The target is D-aminoacyl-tRNA deacylase from Levilactobacillus brevis, an enzyme that removes D-amino acids from tRNA. Its site for this 75-residue minibinder consists mainly of strands and neighbouring loops. All structures and outcomes here are computed predictions, not experimental measurements.

Target sequence: MRVLLQRVSQASVSIDDTVHGQIGSGFLLLVGAQDQDTSEQIDYLVHKISHLRVFEDDAGKMNLSINDVGGQILSVSQFTLYANTKKGNRPSFVGAGDPQHASQIYDEFNQKLAATGLTVATGVFGADMQVALVNDGPVTIWFDTDA

Starting binder: RQARVTANPNALFELLARQPEDTEEGRLSFAVEILAFLLPGFTEEQIRQLIADGDIEVIYDEEDKIFMAFDYLSR

Modelled complex:
């Protein structure tokens, strides 16, 4: 399971020029699931993301988590993150990734993030989306559970 | 100070579908490509220079196979 985390002062996702979800300060997440991903990968990432100390305290040290500062999450996913059908197409669709499984992993991930007490806004899985953000930092973190 | 980005995320998802090579240069190159997407006013060469000058810090955690990038310019 792969997640790109970007610390933002604000972010939004739009579909057909209509804002579908938006946040203030917090994290933009770009989420990708693989066929082998289970709740184990979800639980690992939810714990890492919710406890990540990348917000400054009153002394200017990065000692605070997103929960400590009341930050929000905008979670965005694309069904094609691990499937590559745009180049010469794979001969077997079994190895290309299952978009229904990816959607289930993404939904469980978002639900478990929200269960930590965070506000979680989402895009629409598989939609043609436009993402707008204002970088805060930047603080950019790449998670890959398969490494 | 804070850069505003508006983008179709498909190109970034395609970048993230590639695993970085497990070398110092491979990880740096992957981080630079991501940062160039997130910092649209900068080329990859400019971002590499910012890293070399210490204006952007790229940290790789070998145990968790994650990288972190911090931009000290916006303080």
């Amino acid at each position: 399971m792969r997640v790109l985390l970007q610390r933002v002062s604000q972010a939004s996702v739009s579909i057909d020029d209509t804002v579908h979800g938006q946040i203030g300060s917090g994290f933009l997440l770009l989420v990708g699931a693989q066929d082998q991903d289970t709740s184990e990968q979800i639980d690992y990432l939810v714990h890492k993301i919710s406890h990540l100390r990348v917000f400054e305290d009153d002394a200017g040290k990065m000692n605070l988590s997103i929960n400590d500062v009341g930050g929000q999450i905008l979670s965005v996913s694309q069904f094609t993150l691990y499937a590559n059908t745009k180049k010469g197409n794979r001969p077997s669709f079994v190895g290309a990734g299952d978009p229904q499984h990816a959607s289930q992993i993404y939904d469980e991930f978002n639900q478990k993030l929200a269960a930590t007490g965070l506000t979680v806004a989402t895009g629409v899985f598989g939609a043609d989306m436009q993402v707008a953000l204002v970088n805060d930092g930047p603080v950019t973190i790449w998670f890959d559970t398969d490494a | 100070r804070q850069a505003r980005v508006t983008a179709n995320p498909n190109a970034l998802f395609e970048l993230l579908a590639r695993q970085p090579e497990d070398t110092e240069e491979g990880r740096l190159s992957f981080a630079v490509e991501i940062l160039a997407f997130l910092l649209p006013g900068f080329t990859e060469e400019q971002i590499r220079q910012l890293i070399a000058d210490g204006d952007i810090e790229v940290i790789y955690d070998e145990e968790d196979k994650i990288f972190m990038a911090f931009d000290y310019l916006s303080r």

The binder's first strand pairs with target Val131 and Leu133, and its third with target Thr140 and Trp142, while two helices contribute side chains. Each round edits the parent sequence, the best design so far.

## Round 1

Problem: Do Val5 to Phe and Ala69 to Val strengthen the binder's predicted hold?

Solution: No, predicted binding stays roughly level, and the parent stands. Both strand positions keep their backbone hydrogen bonds. Phe5 touches target Leu133 as valine did, and Val69 adds packing against target Thr140 without evident benefit.

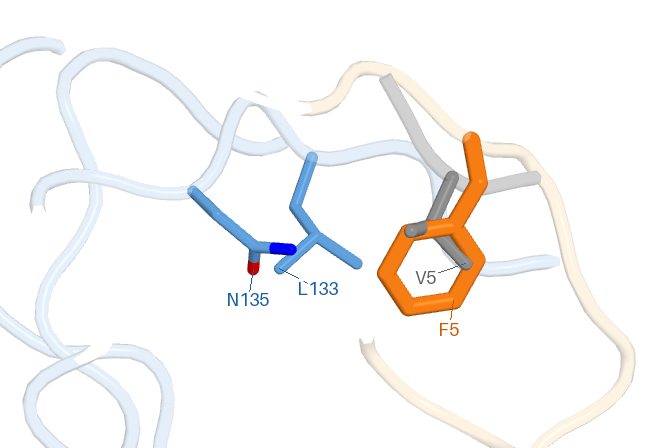
Val5 to Phe beside target Leu133 and Asn135, with the old side chain gray, the new orange and target residues blue. Throughout, dashed lines are the polar contacts of just the one model drawn; the text goes by what most predictions agree on, which may be fewer bonds.

## Round 2

Problem: Would Val5 to Phe with Asp71 to Pro be expected to raise or lower binding?

Solution: Most likely neither, so the parent stays. Phe5 again preserves valine's contacts. Proline lacks an amide hydrogen and loses the third strand's backbone bond to target Pro138, but rests against target Gly137 and Pro138, perhaps compensating.

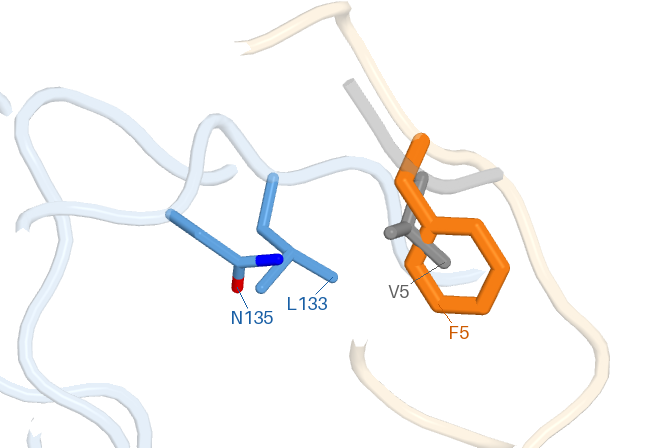
Val5 to Phe near target Leu133 and Asn135.

## Round 3

Problem: Would you keep or drop Asp64 to Asn?

Solution: Predicted binding hardly shifts, so the parent remains. This loop residue trades its salt bridge with target Lys48 for a hydrogen bond, suggesting the charge is dispensable.

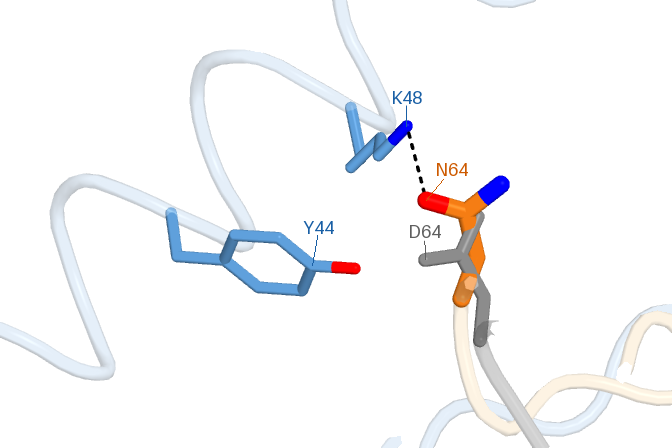
Asp64 to Asn beside target Tyr44 and Lys48.

## Round 4

Problem: Do Phe13 to Leu and Ala69 to Met hurt modelled binding?

Solution: Yes, predicted binding suffers, and both are dropped. In the first helix, Phe13 lay against target Leu30, Val76, Ser77 and Gln78. Leucine may fill that space poorly, or methionine may crowd target Thr140, but no reliable structure emerges to settle it.

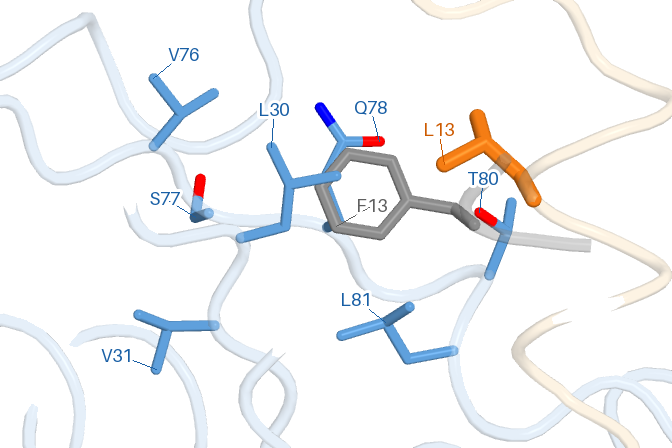
Phe13 to Leu near target Leu30, Val76, Ser77 and Gln78.

## Round 5

Problem: Are Asn8 to Gln and Met68 to Phe expected to let the binder engage more strongly?

Solution: No, far less strongly by prediction, so neither stays. Loop residue Asn8 hydrogen-bonded to target Asp128 and Gln130, and strand residue Met68 touched target Ile141. A longer amide or a rigid ring might fit badly, but the variant cannot be placed confidently.

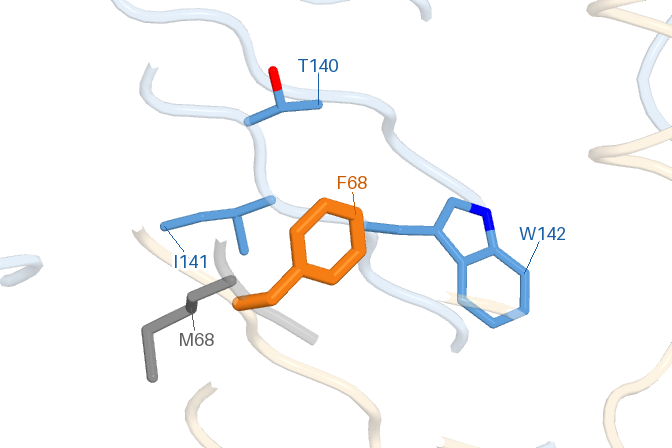
Met68 to Phe beside target Thr140, Ile141 and Trp142.

## Round 6

Problem: Do Ala3 to Gln and Phe13 to Ile strengthen the predicted hold?

Solution: No, modelled binding weakens, and both are discarded. Loop residue Ala3 made a backbone bond to target Asn135; the new contacts are uncertain. This second setback without an aromatic residue at binder position 13 implicates the lost ring, though neither round isolates it.

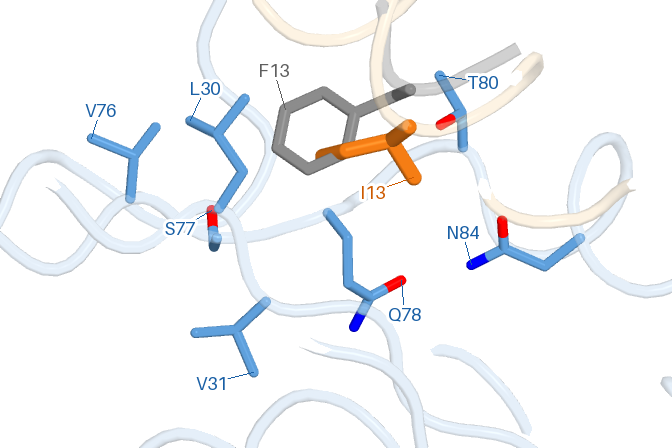
Phe13 to Ile near target Leu30, Val76, Ser77 and Gln78.

## Round 7

Problem: Would Gln2 to Glu be expected to raise or lower binding?

Solution: Probably neither, and the parent stands. This loop position loses hydrogen bonds to target Ser9 and Asp136 while still touching target Val134, so those bonds seem to contribute little.

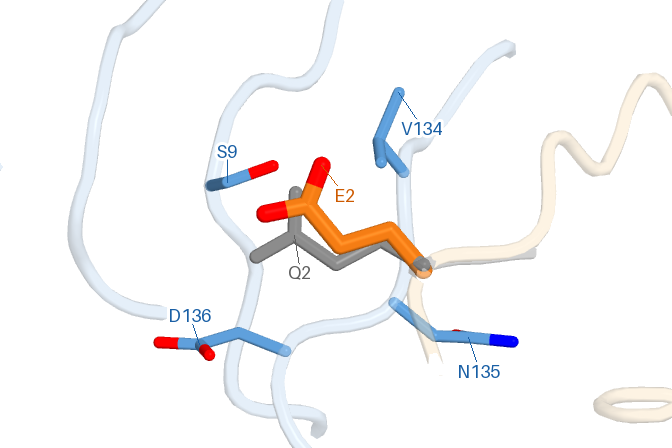
Gln2 to Glu beside target Ser9, Val134 and Asp136.

## Round 8

Problem: Would you keep or drop Leu38 to Phe?

Solution: Keep it; predicted binding improves, making this the parent sequence. In the second helix, leucine packed against target Thr140. Phenylalanine also reaches target Leu4, Gln6 and Leu133, retaining the backbone bond to Asn135. The ring probably fills a largely hydrophobic space more completely.

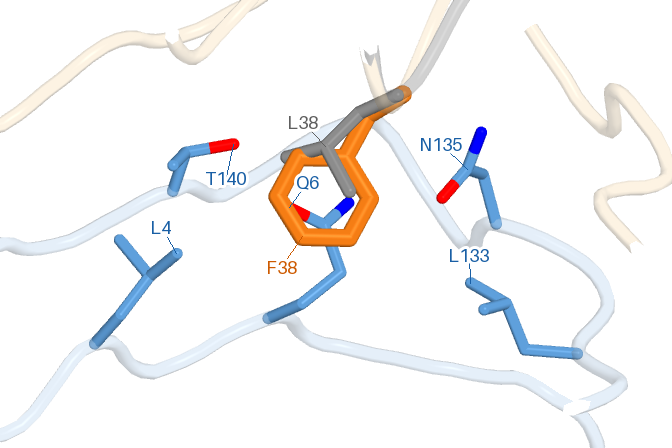
Leu38 to Phe among target Leu4, Gln6, Leu133 and Thr140.

## Round 9

Problem: Do Leu12 to Tyr and Gln19 to Glu hurt predicted binding?

Solution: Yes, computed binding suffers, so both go. Loop residue Glu19 gains a salt bridge with target Arg2, but helix residue Tyr12 loses target Leu4 while keeping Leu30. Poorer hydrophobic packing may outweigh the new charge pair.

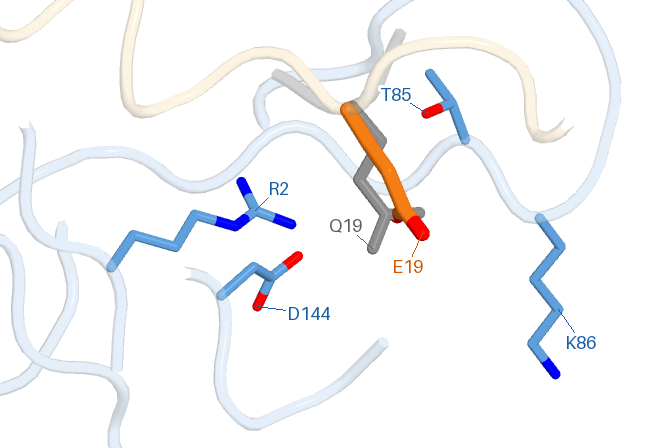
Gln19 to Glu near target Arg2, Lys86 and Asp144.

## Round 10

Problem: Is Phe13 to Trp expected to let the binder engage more strongly?

Solution: No, about as strongly by prediction, so Phe13 stays. Tryptophan leaves target Leu30, Val76 and Ser77, keeps Gln78 and gains Gly32. Its broad ring may offset the lost packing.

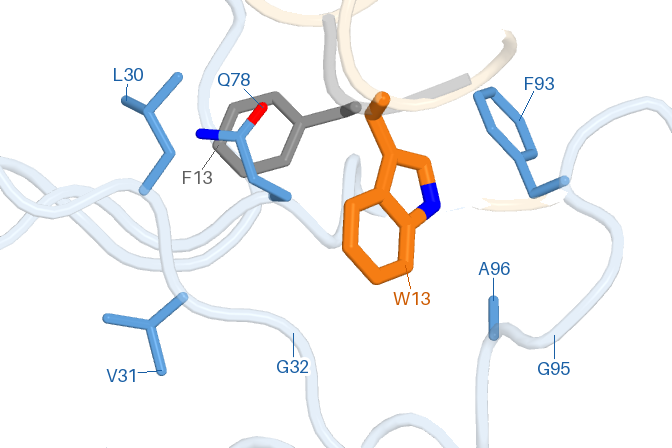
Phe13 to Trp near target Leu30, Gly32 and Gln78.

## Round 11

Problem: Does Asp64 to Leu strengthen the modelled hold?

Solution: No, predicted binding stays roughly where it was, and the parent remains. Leucine gives up the salt bridge and only grazes target Tyr44 and Lys48, again suggesting this loop charge matters little.

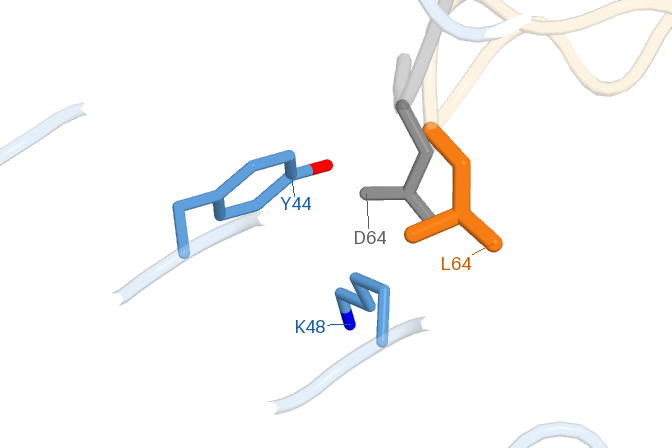
Asp64 to Leu beside target Tyr44 and Lys48.

## Round 12

Problem: Would Ala7 to Leu be expected to raise or lower binding?

Solution: Raise it, most likely, and it joins the parent sequence. This first-strand position keeps its backbone bond to target Val131 and now packs against it too. Added hydrophobic burial plausibly explains the gain, although contacts elsewhere also shift.

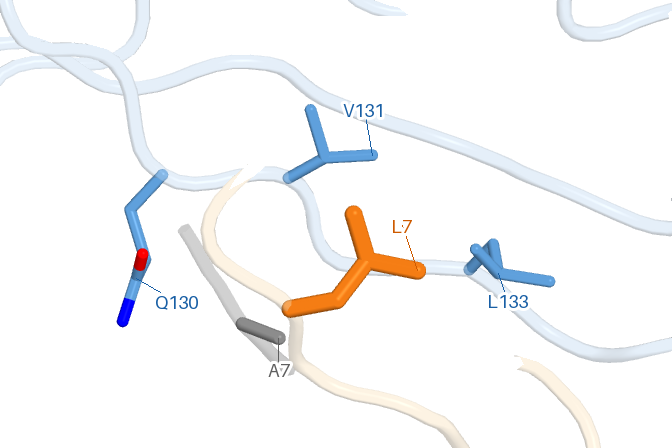
Ala7 to Leu beside target Gln130, Val131 and Leu133.

## Round 13

Problem: Would you keep or drop Ala3 to Thr?

Solution: Either way, modelled binding barely moves, so Ala3 stays. Both residues meet target Asn135 through the backbone, and threonine's side chain adds no contact.

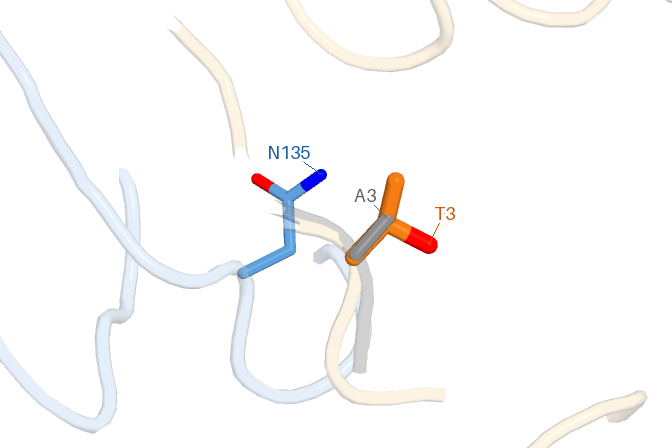
Ala3 to Thr beside target Asn135.

## Round 14

Problem: Does Phe13 to Tyr hurt computed binding?

Solution: Yes, predicted binding suffers, and the edit is dropped. The ring leaves the patch around target Leu30 and Val76 for Phe93 and Ala96, while binder Leu12 loses target Leu4 and Leu30. The added hydroxyl may be hard to bury, displacing the helix.

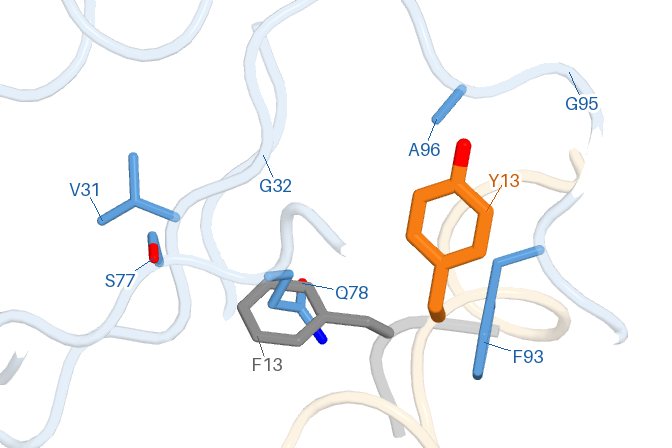
Phe13 to Tyr near target Gln78, Phe93 and Ala96.

## Round 15

Problem: Are Ala31 to Met and Phe67 to Leu expected to let the binder engage more strongly?

Solution: Yes, far more strongly by prediction, and both carry forward. Met31 reaches from the second helix to target Thr140, where alanine had no steady contact. Strand residue Leu67 preserves the backbone bond and packing with target Trp142. The smaller leucine may make room for methionine, but neither edit can be credited alone.

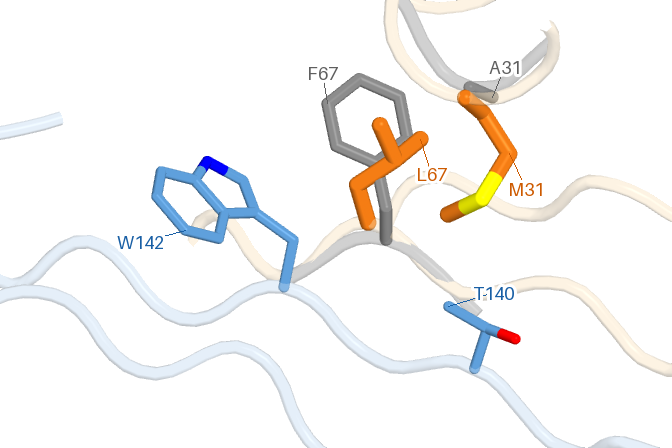
Phe67 to Leu and Ala31 to Met beside target Thr140 and Trp142.

## Round 16

Problem: Do Leu16 to Met and Asp71 to Ala strengthen the modelled hold?

Solution: Yes, predicted binding strengthens, and both enter the parent sequence. In the first helix, Met16 keeps target Leu4, Leu30 and Trp142, loses Leu81, and gains Val3 and Arg2, including a backbone bond to the latter. Ala71 retains its backbone bond to target Pro138. Methionine's flexible reach may help, though the edits' contributions are not separated.

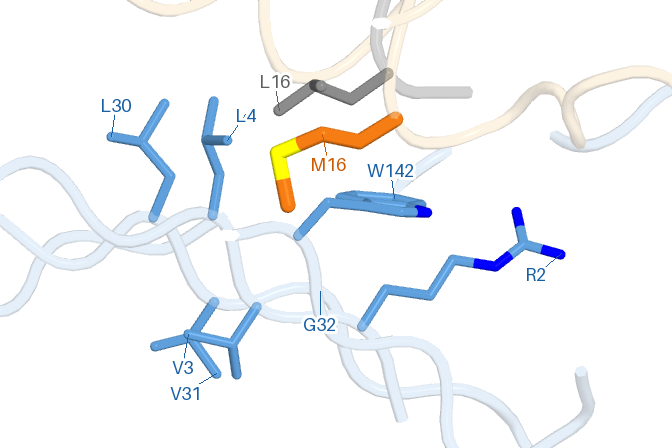
Leu16 to Met among target Arg2, Val3, Leu4, Leu30 and Trp142.

## Round 17

Problem: Would Gln19 to Met be expected to raise or lower binding?

Solution: Most likely neither, so Gln19 stays. Methionine lies against target Arg2, which glutamine only brushed, but binder Met16 loses its packing there, perhaps cancelling the gain.

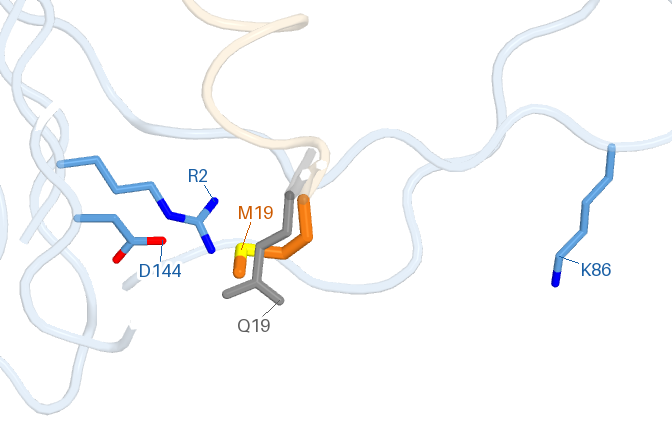
Gln19 to Met near target Arg2, Lys86 and Asp144.

## What this target wants

The best design comes from round 16 and is predicted to bind far better than the start. It carries Ala7 to Leu, Leu16 to Met, Ala31 to Met, Leu38 to Phe, Phe67 to Leu and Asp71 to Ala.

Final binder: RQARVTLNPNALFELMARQPEDTEEGRLSFMVEILAFFLPGFTEEQIRQLIADGDIEVIYDEEDKILMAFAYLSR

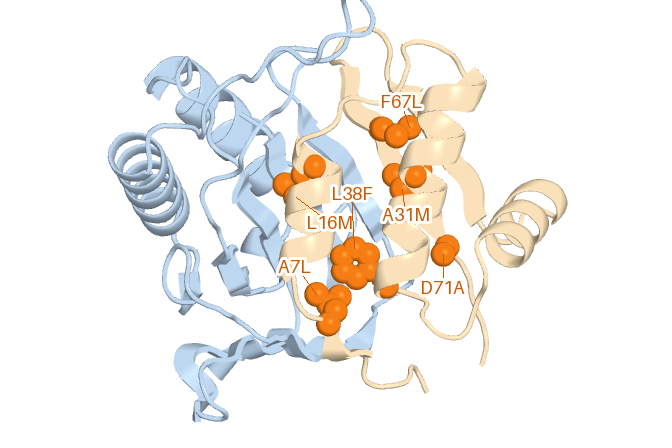
The final complex, with the target pale blue, the binder pale orange and side chains that differ from the start as orange spheres.

The predictions favor backbone pairing through binder positions 5, 7, 67, 69 and 71, reinforced by hydrophobic packing. Leu7 against target Val131 and Phe38 against target Leu4 and Leu133 each help alone. Binder Met31 with Leu67, and Met16 with Ala71, help as pairs.

They also favor keeping binder Leu12 and Phe13 over target Leu30. At position 13, tryptophan is tolerated, tyrosine is best avoided, and leucine and isoleucine are suspect. Binder Asn8 and Met68 are safest left alone, since changing them together is very costly. Polar contacts from binder positions 2 and 64 appear expendable, and the predicted gains come with well-fitted nonpolar side chains against the target's strands.